Scientist: The target is the HTH iclR-type domain of tpcD, the trypacidin cluster transcriptional coactivator of Aspergillus fumigatus. The binder is a nanobody, numbered sequentially rather than by an antibody scheme.

Target: LAVQSQLLSCLQWLGEFQVLACLPLTDTVSIADLARLSGVPEAQLARIIRFTITIGFLQEPQRGHVAHSP

Starting design: QVQLQESGGGLVQPGGSLRLSCAASGFTFNNYIMSWVRQAPGEGREWVSYIARNTDATYYADSVKGRFTIARDNVKNTLYLLMDSLKSDDTAVYYCARKGLGGIGFDNLEAYDVWGQGTQVTVSS

Predicted complex (target, then binder):
């Protein structure tokens, strides 16, 4: 329940600020660039992105860089 | 009726400059991510540049970085592409496109829900 609730909250936050629209399908971006492009605080984005990487929703191909999971 | 209409294309020599405009109507322009996309003869469409809503943060394809500048005027509901140092490889039809709400990836062309008719840019000596 706690993990499911946290996942839903993270996905809702990503959707509200349209973060995934700013993450290209074919490349990686740094967390700092993603925060700039989406207009969200970097520290909060980093926590949410780290959680989504932990559960496999997103991936980290390079240190500090984010990409869509297959 | 939602519409995008490009203008400003033309014939220029290599090294020249052009400014493209895209007039938007029928929707709340500043709520949408906007892009320029181009299509060279005999090729698929290539995403060129992106401008965020709210923050107006910008991003560019590597092929145009340092030469092209995207801008928006939310009072006039107009998107611009300032093209400098033009090369023959920049010859294409340039499209203005509105990204659909909920679409994933700024380079995902299928996520753009409104397109203009395009304006031709030809770079030739």
């Amino acid at each position: 329940l706690a993990v499911q609730s946290q996942l839903l909250s993270c996905l809702q936050w990503l959707g509200e600020f349209q973060v995934l629209a700013c993450l290209p399908l074919t490349d990686t971006v740094s967390i700092a660039d993603l925060a700039r492009l989406s207009g969200v605080p970097e520290a909060q984005l980093a926590r949410i992105i780290r959680f989504t990487i932990t559960i496999g929703f997103l991936q980290e191909p390079q240190r500090g860089h984010v990409a869509h999971s297959p | 009726q939602v519409q995008l209409q490009e203008s400003g294309g033309g014939l220029v020599q290599p090294g020249g400059s052009l400014r493209l405009s895209c007039a938007a109507s029928g929707f709340t322009f500043n709520n949408y991510i906007m892009s320029w996309v181009r299509q060279a003869p005999g090729e698929g469409r290539e995403w060129v540049s992106y401008i965020a809503r709210n923050t107006d943060a910008t991003y560019y394809a590597d092929s145009v970085k340092g030469r092209f500048t995207i801008a928006r005027d939310n009072v006039k509901n107009t998107l611009y592409l300032l093209m400098d140092s033009l090369k023959s490889d920049d010859t294409a039809v340039y499209y203005c496109a509105r990204k659909g709400l909920g679409g994933i990836g700024f380079d995902n062309l299928e996520a753009y829900d409104v397109w203009g008719q395009g304006t031709q840019v030809t770079v030739s000596s």

How does it sit?

Colleague: It has no reliable placement on the target, so its contacts are unknown. Every binding verdict here is a prediction from a modeled interface, with structures and outcomes alike computed rather than measured.

Scientist: What happens with A57F/G105M, which enlarges small residues in CDR2 and CDR3?

Colleague: The pair is disfavored by the calculation. The binding position stays uncertain, leaving no contacts to explain why.

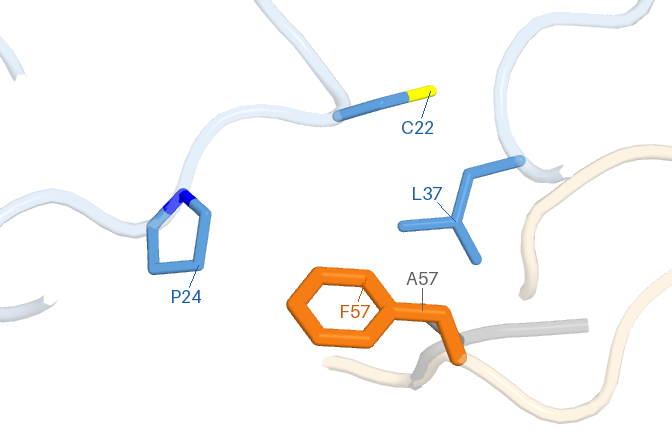
A57F near target Cys22, Pro24 and Leu37, with the old binder laid onto the new pose, the old side chain gray, the new orange and target residues blue. Only one of the repeated predictions is pictured each time, with dashes for its possible hydrogen bonds; the description keeps to bonds found in a majority of the models.

Scientist: And I104R, putting a positive charge in CDR3?

Colleague: That is a predicted loss, again without a dependable pose to interpret.

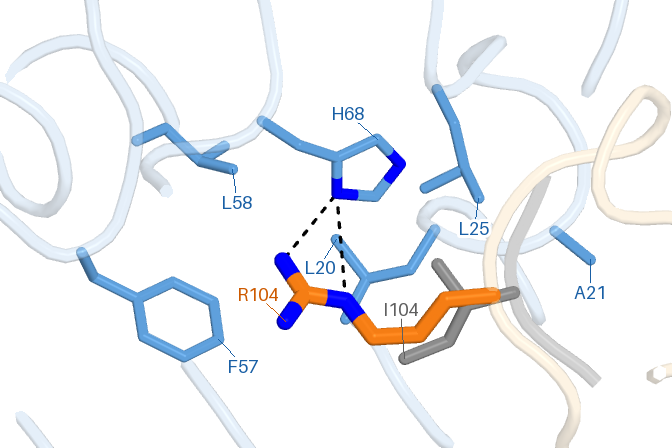
I104R with target Leu20, Ala21, Phe57 and His68.

Scientist: What about A57I/D107G, adding a branched side chain to CDR2 and removing an acid from CDR3?

Colleague: It is computed to be unfavorable. Placement remains unresolved, and either replacement could be responsible.

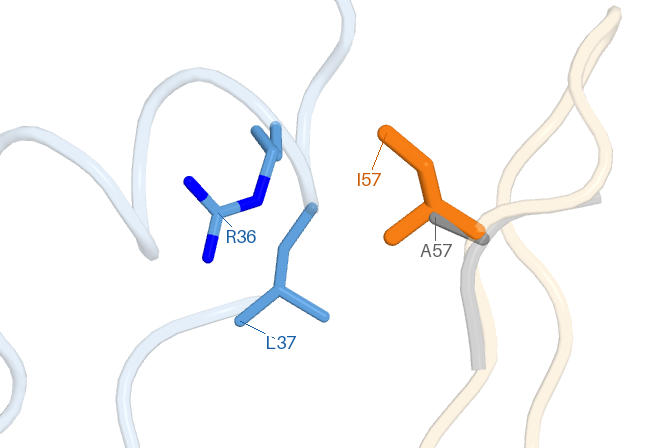
A57I beside target Arg36 and Leu37.

Scientist: N31D/I104G adds an acid to CDR1 and strips a CDR3 side chain. Does that matter?

Colleague: The prediction is essentially unchanged, with no clear pose. The starting design remains the parent sequence, the one each candidate is built on and compared with.

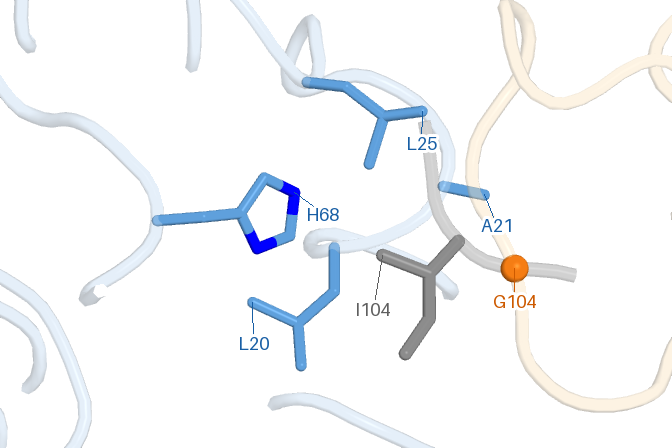
I104G near target Leu20, Ala21, Leu25 and His68.

Scientist: Suppose CDR2 loses a hydroxyl while CDR3 takes the arginine, in Y50F/I104R?

Colleague: This is predicted to strengthen binding and becomes the parent sequence. A defined pose emerges, with binder Phe50 against target Leu37 and binder Arg104 against target Leu20 and His68. Since I104R alone is disfavored, Y50F makes the difference in this background. Phenylalanine may suit the leucine surface because it has no hydroxyl to bury.

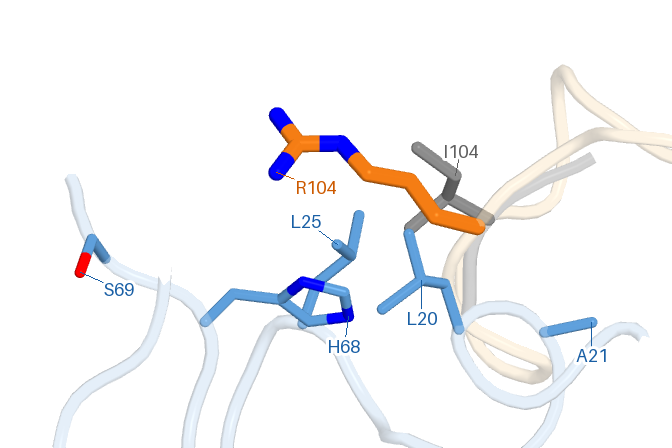
I104R among target Leu20, Ala21, His68 and Ser69.

Scientist: Binder Ala57 now rests against target Arg36 and Leu37. How does A57W fare?

Colleague: It brings a large predicted loss, and the pose becomes unreliable. Tryptophan's rigid double ring is probably too bulky there.

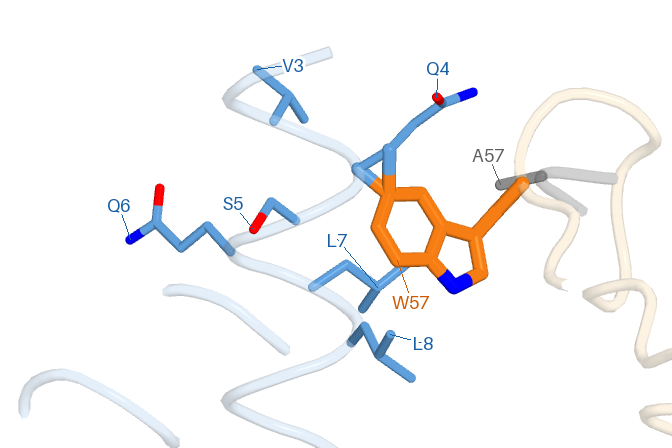
A57W near target Val3 through Leu8, with the old binder overlaid on the new pose.

Scientist: Binder Ala52 in CDR2 grazes target Leu37, and Gly103 in CDR3 grazes target Leu20 and Ala21. What of A52L/G103Y?

Colleague: The calculation strongly disfavors it, and no clear placement survives. Tyrosine might crowd CDR3, or branched leucine might fit poorly, but the effects cannot be separated.

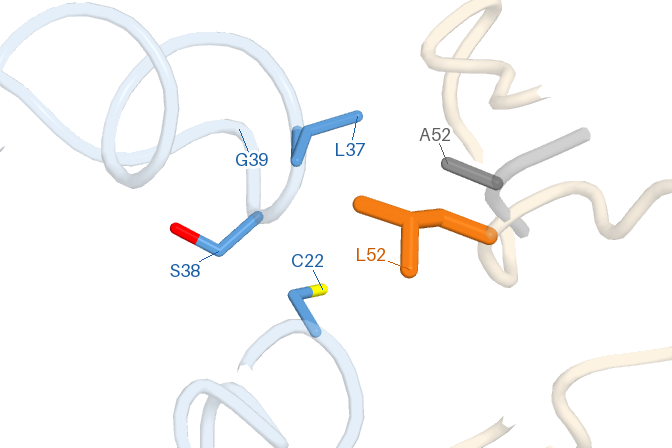
A52L with target Cys22, Leu37, Ser38 and Gly39.

Scientist: And T55N? That CDR2 threonine only brushes target Arg36, Leu37 and Gly39.

Colleague: It is computed to be slightly unfavorable. Binder Asn55 makes no lasting contact, and its neighbors rearrange. Binder Phe50 moves from target Leu37 to Cys22, and binder Arg53 trades packing on target Gln18 for a hydrogen bond to the target's Ser38 backbone. Binder Ile33 gains target Gln18, while binder Ala57 loses target Arg36. These exchanges may nearly cancel.

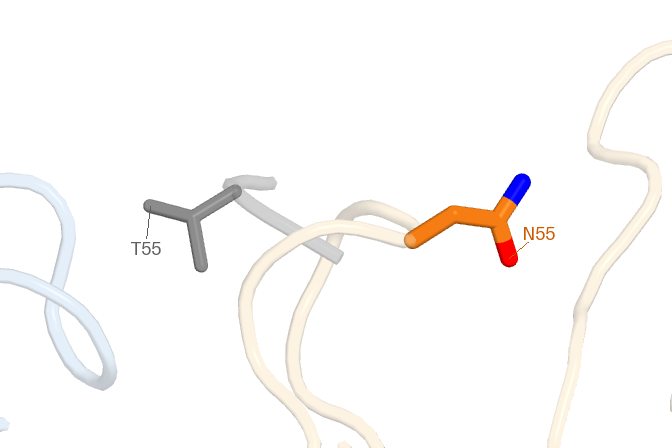
T55N, with the old binder laid onto the new pose and no target residue close enough to draw.

Scientist: F50Y/F106L changes two binder rings. Phe50 touches target Leu37, while Phe106 lies against target Cys22 and Pro24 and shares a backbone hydrogen bond with target Ala21. What follows?

Colleague: Binding is predicted to weaken, and the pose turns uncertain. That fits the earlier preference for Phe50, though leucine may also cover the target's proline less well than a flat ring.

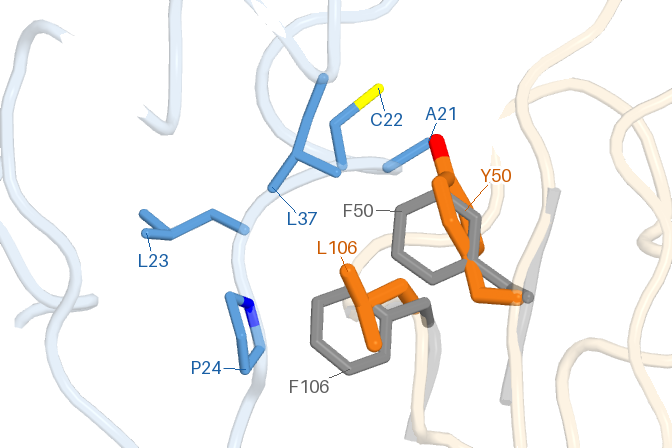
F50Y/F106L near target Ala21, Cys22, Pro24 and Leu37.

Scientist: What about Y59Q/N108V? Tyr59 in CDR2 leans on target Leu37, and Asn108 in CDR3 on target Leu25.

Colleague: That candidate is strongly disfavored by the calculation and cannot be placed reliably. Losing aromatic cover over Leu37 is one plausible cause, and a branched valine straining CDR3 is another.

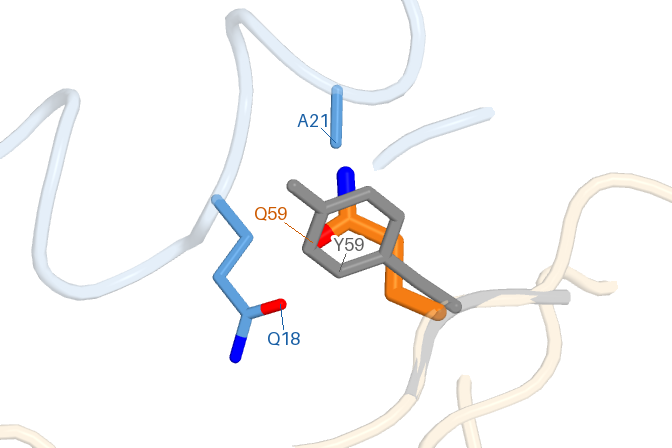
Y59Q near target Gln18 and Ala21, with the old binder superimposed on the new pose.

Scientist: Binder Arg104 contacts target Leu20 and His68. Binder Asp107 sits against target Pro24 and Leu25, hydrogen bonding to the Leu25 and Thr26 backbone and the Thr26 side chain. How does R104P/D107G do?

Colleague: The predicted loss is large, with no trustworthy pose. Glycine cannot supply aspartate's side-chain hydrogen bonds, and proline restricts the loop, so both may contribute.

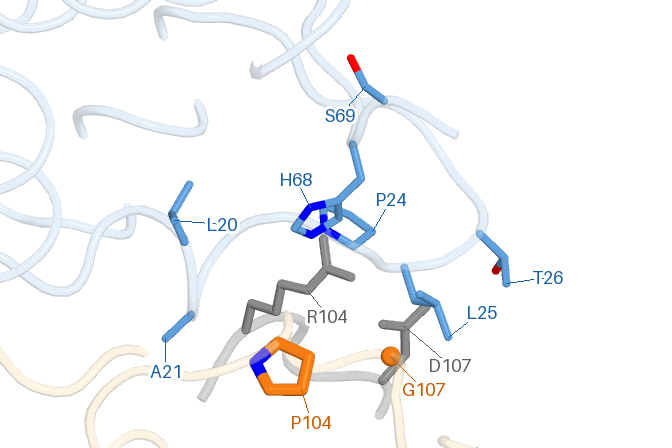
R104P/D107G with target Leu20, Pro24, Leu25, Thr26 and His68.

Scientist: G105W/D107W replaces that same aspartate and binder Gly105, whose backbone bonds to that of target Leu20. What is the result?

Colleague: It is computed to be very unfavorable, and the placement is doubtful. Two bulky rings may prevent the close backbone approach, besides removing the aspartate's bonds.

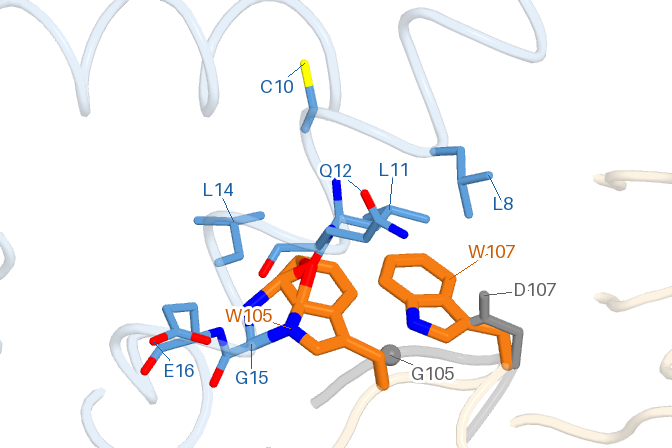
G105W/D107W near target Leu8, Leu11, Gln12 and Gly15, with the old binder overlaid on the new pose.

Scientist: And I33L/N108M, where Ile33 in CDR1 meets target Ala21 and binder Asn108 meets target Leu25?

Colleague: It is predicted to weaken binding greatly, leaving no settled pose. Shape may matter at either site, but neither replacement is tested alone.

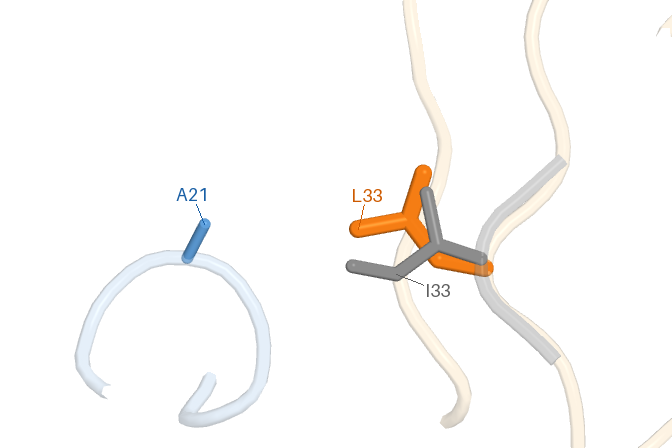
I33L beside target Ala21, with the old binder laid onto the new pose.

Scientist: Binder Phe50 presses on target Leu37, which binder Ala52 just reaches. What does F50Y/A52P do?

Colleague: It gives a large predicted loss and no dependable contacts. Proline could distort CDR2, adding to any cost of the restored hydroxyl.

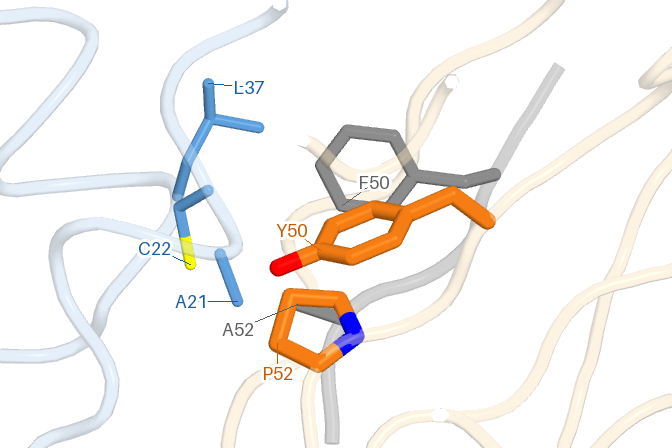
F50Y/A52P with target Ala21, Cys22 and Leu37.

Scientist: Lys99, at the base of CDR3, lies against target Ala21. How about K99L?

Colleague: The calculation favors it, and it joins the parent sequence. Leu99 keeps the Ala21 contact. Target Gln18 gains packing from binder Ile33 and a hydrogen bond from the binder's Gly100 backbone, while binder Arg53 bonds to the target's Glu16 backbone. Leucine probably covers the alanine without the cost of partly burying a charge.

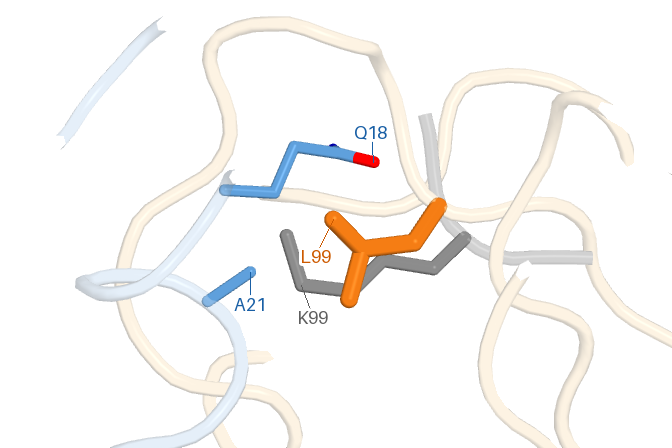
K99L beside target Gln18 and Ala21.

Scientist: Binder Phe50 now touches target Cys22 and Leu37, and binder Asn108 still touches target Leu25. What happens with F50Y/N108G?

Colleague: This is computed to be unfavorable, although a pose persists. Tyr50 packs against Leu37 and bonds to its backbone but loses Cys22, while Gly108 hardly reaches Leu25. Binder Arg53 switches its backbone partner from target Glu16 to Ser38. Binder Tyr59 and Gly103 gain bonds to target Asp27 and Ala21, respectively, while binder Ile33 and Thr58 lose target Gln18 and Arg36. The new hydrogen bonds apparently do not repay the lost contacts.

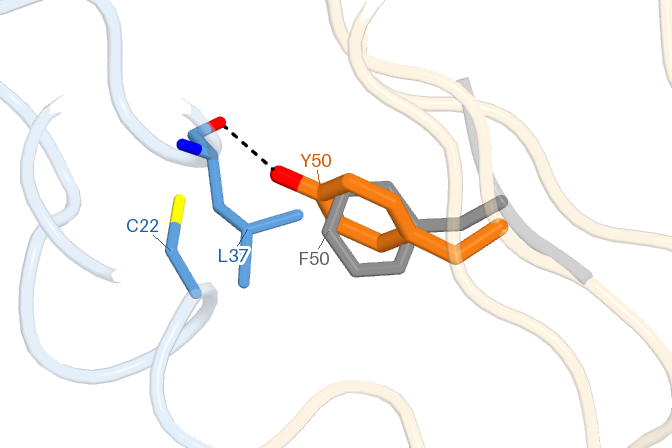
F50Y with target Cys22 and Leu37.

Scientist: What of A52Y/A57Q? Binder Ala52 skims target Leu37, and binder Ala57 contacts target Arg36 and Leu37.

Colleague: It is a slight predicted gain, and both replacements are kept. Tyr52 lies against target Cys22 and Ser38 and hydrogen bonds to the backbone of target Phe17 and Ser38. Gln57 retains Leu37. The binder's backbone loses bonds from Thr58 to target Arg36 and from Gly100 and Leu101 to target Gln18, which may limit the benefit. Tyrosine's contacts are suggestive, but the credit belongs to the pair.

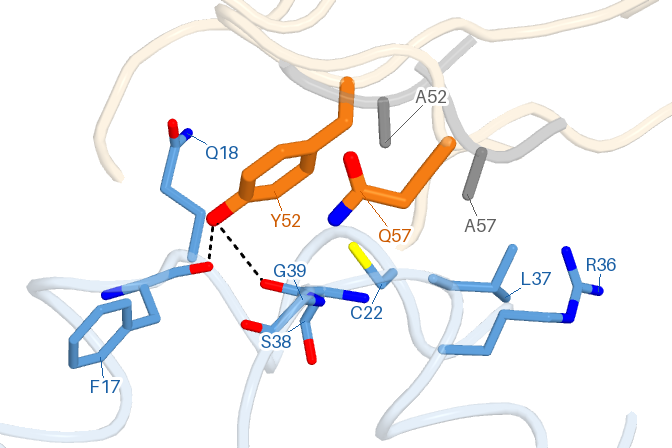
A52Y/A57Q among target Phe17, Cys22, Arg36, Leu37 and Ser38.

Scientist: Which design comes out best overall?

Colleague: The one carrying Y50F/A52Y/A57Q/K99L/I104R. The calculation favors it far above the start, with moderate confidence in its interface.

Final design: QVQLQESGGGLVQPGGSLRLSCAASGFTFNNYIMSWVRQAPGEGREWVSFIYRNTDQTYYADSVKGRFTIARDNVKNTLYLLMDSLKSDDTAVYYCARLGLGGRGFDNLEAYDVWGQGTQVTVSS

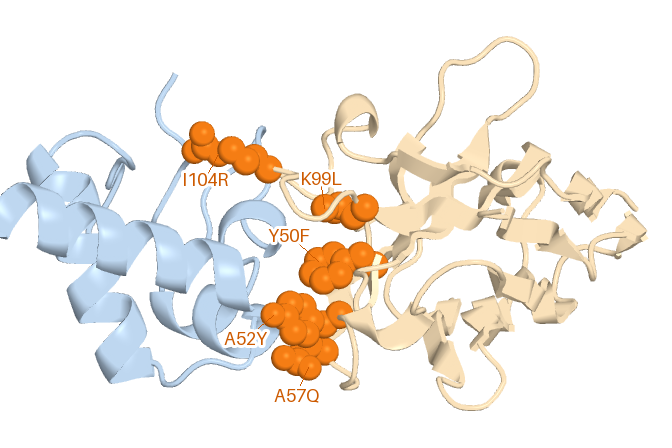
The final complex, with the target pale blue, the binder pale orange and side chains that differ from the start as orange spheres.

Scientist: So what does this target want from a binder?

Colleague: The predictions favor nonpolar cover combined with hydrogen bonds to the target's backbone. In CDR2, that means aromatic Phe50, Tyr52 and Tyr59 around target Cys22, Leu37 and Ser38, with flexible Gln57 alongside. Binder position 99 prefers leucine to lysine against target Ala21, while binder Ile33 and Arg53 engage target Gln18.

In CDR3, the favored design lays long Arg104 against target Leu20 and His68, and pairs the backbone of small Gly105 and aromatic Phe106 with target Leu20 and Ala21. Binder Asp107 supplies hydrogen-bond acceptors to target Leu25 and Thr26, with Asn108 packing beside it.

The predictions argue against tryptophan at binder position 57 and, with Arg104 present, tyrosine at 50. They also discourage proline at 52 or 104, bulk at 103 or 105, and replacing Asp107 or Asn108, though those cautions rest on paired replacements.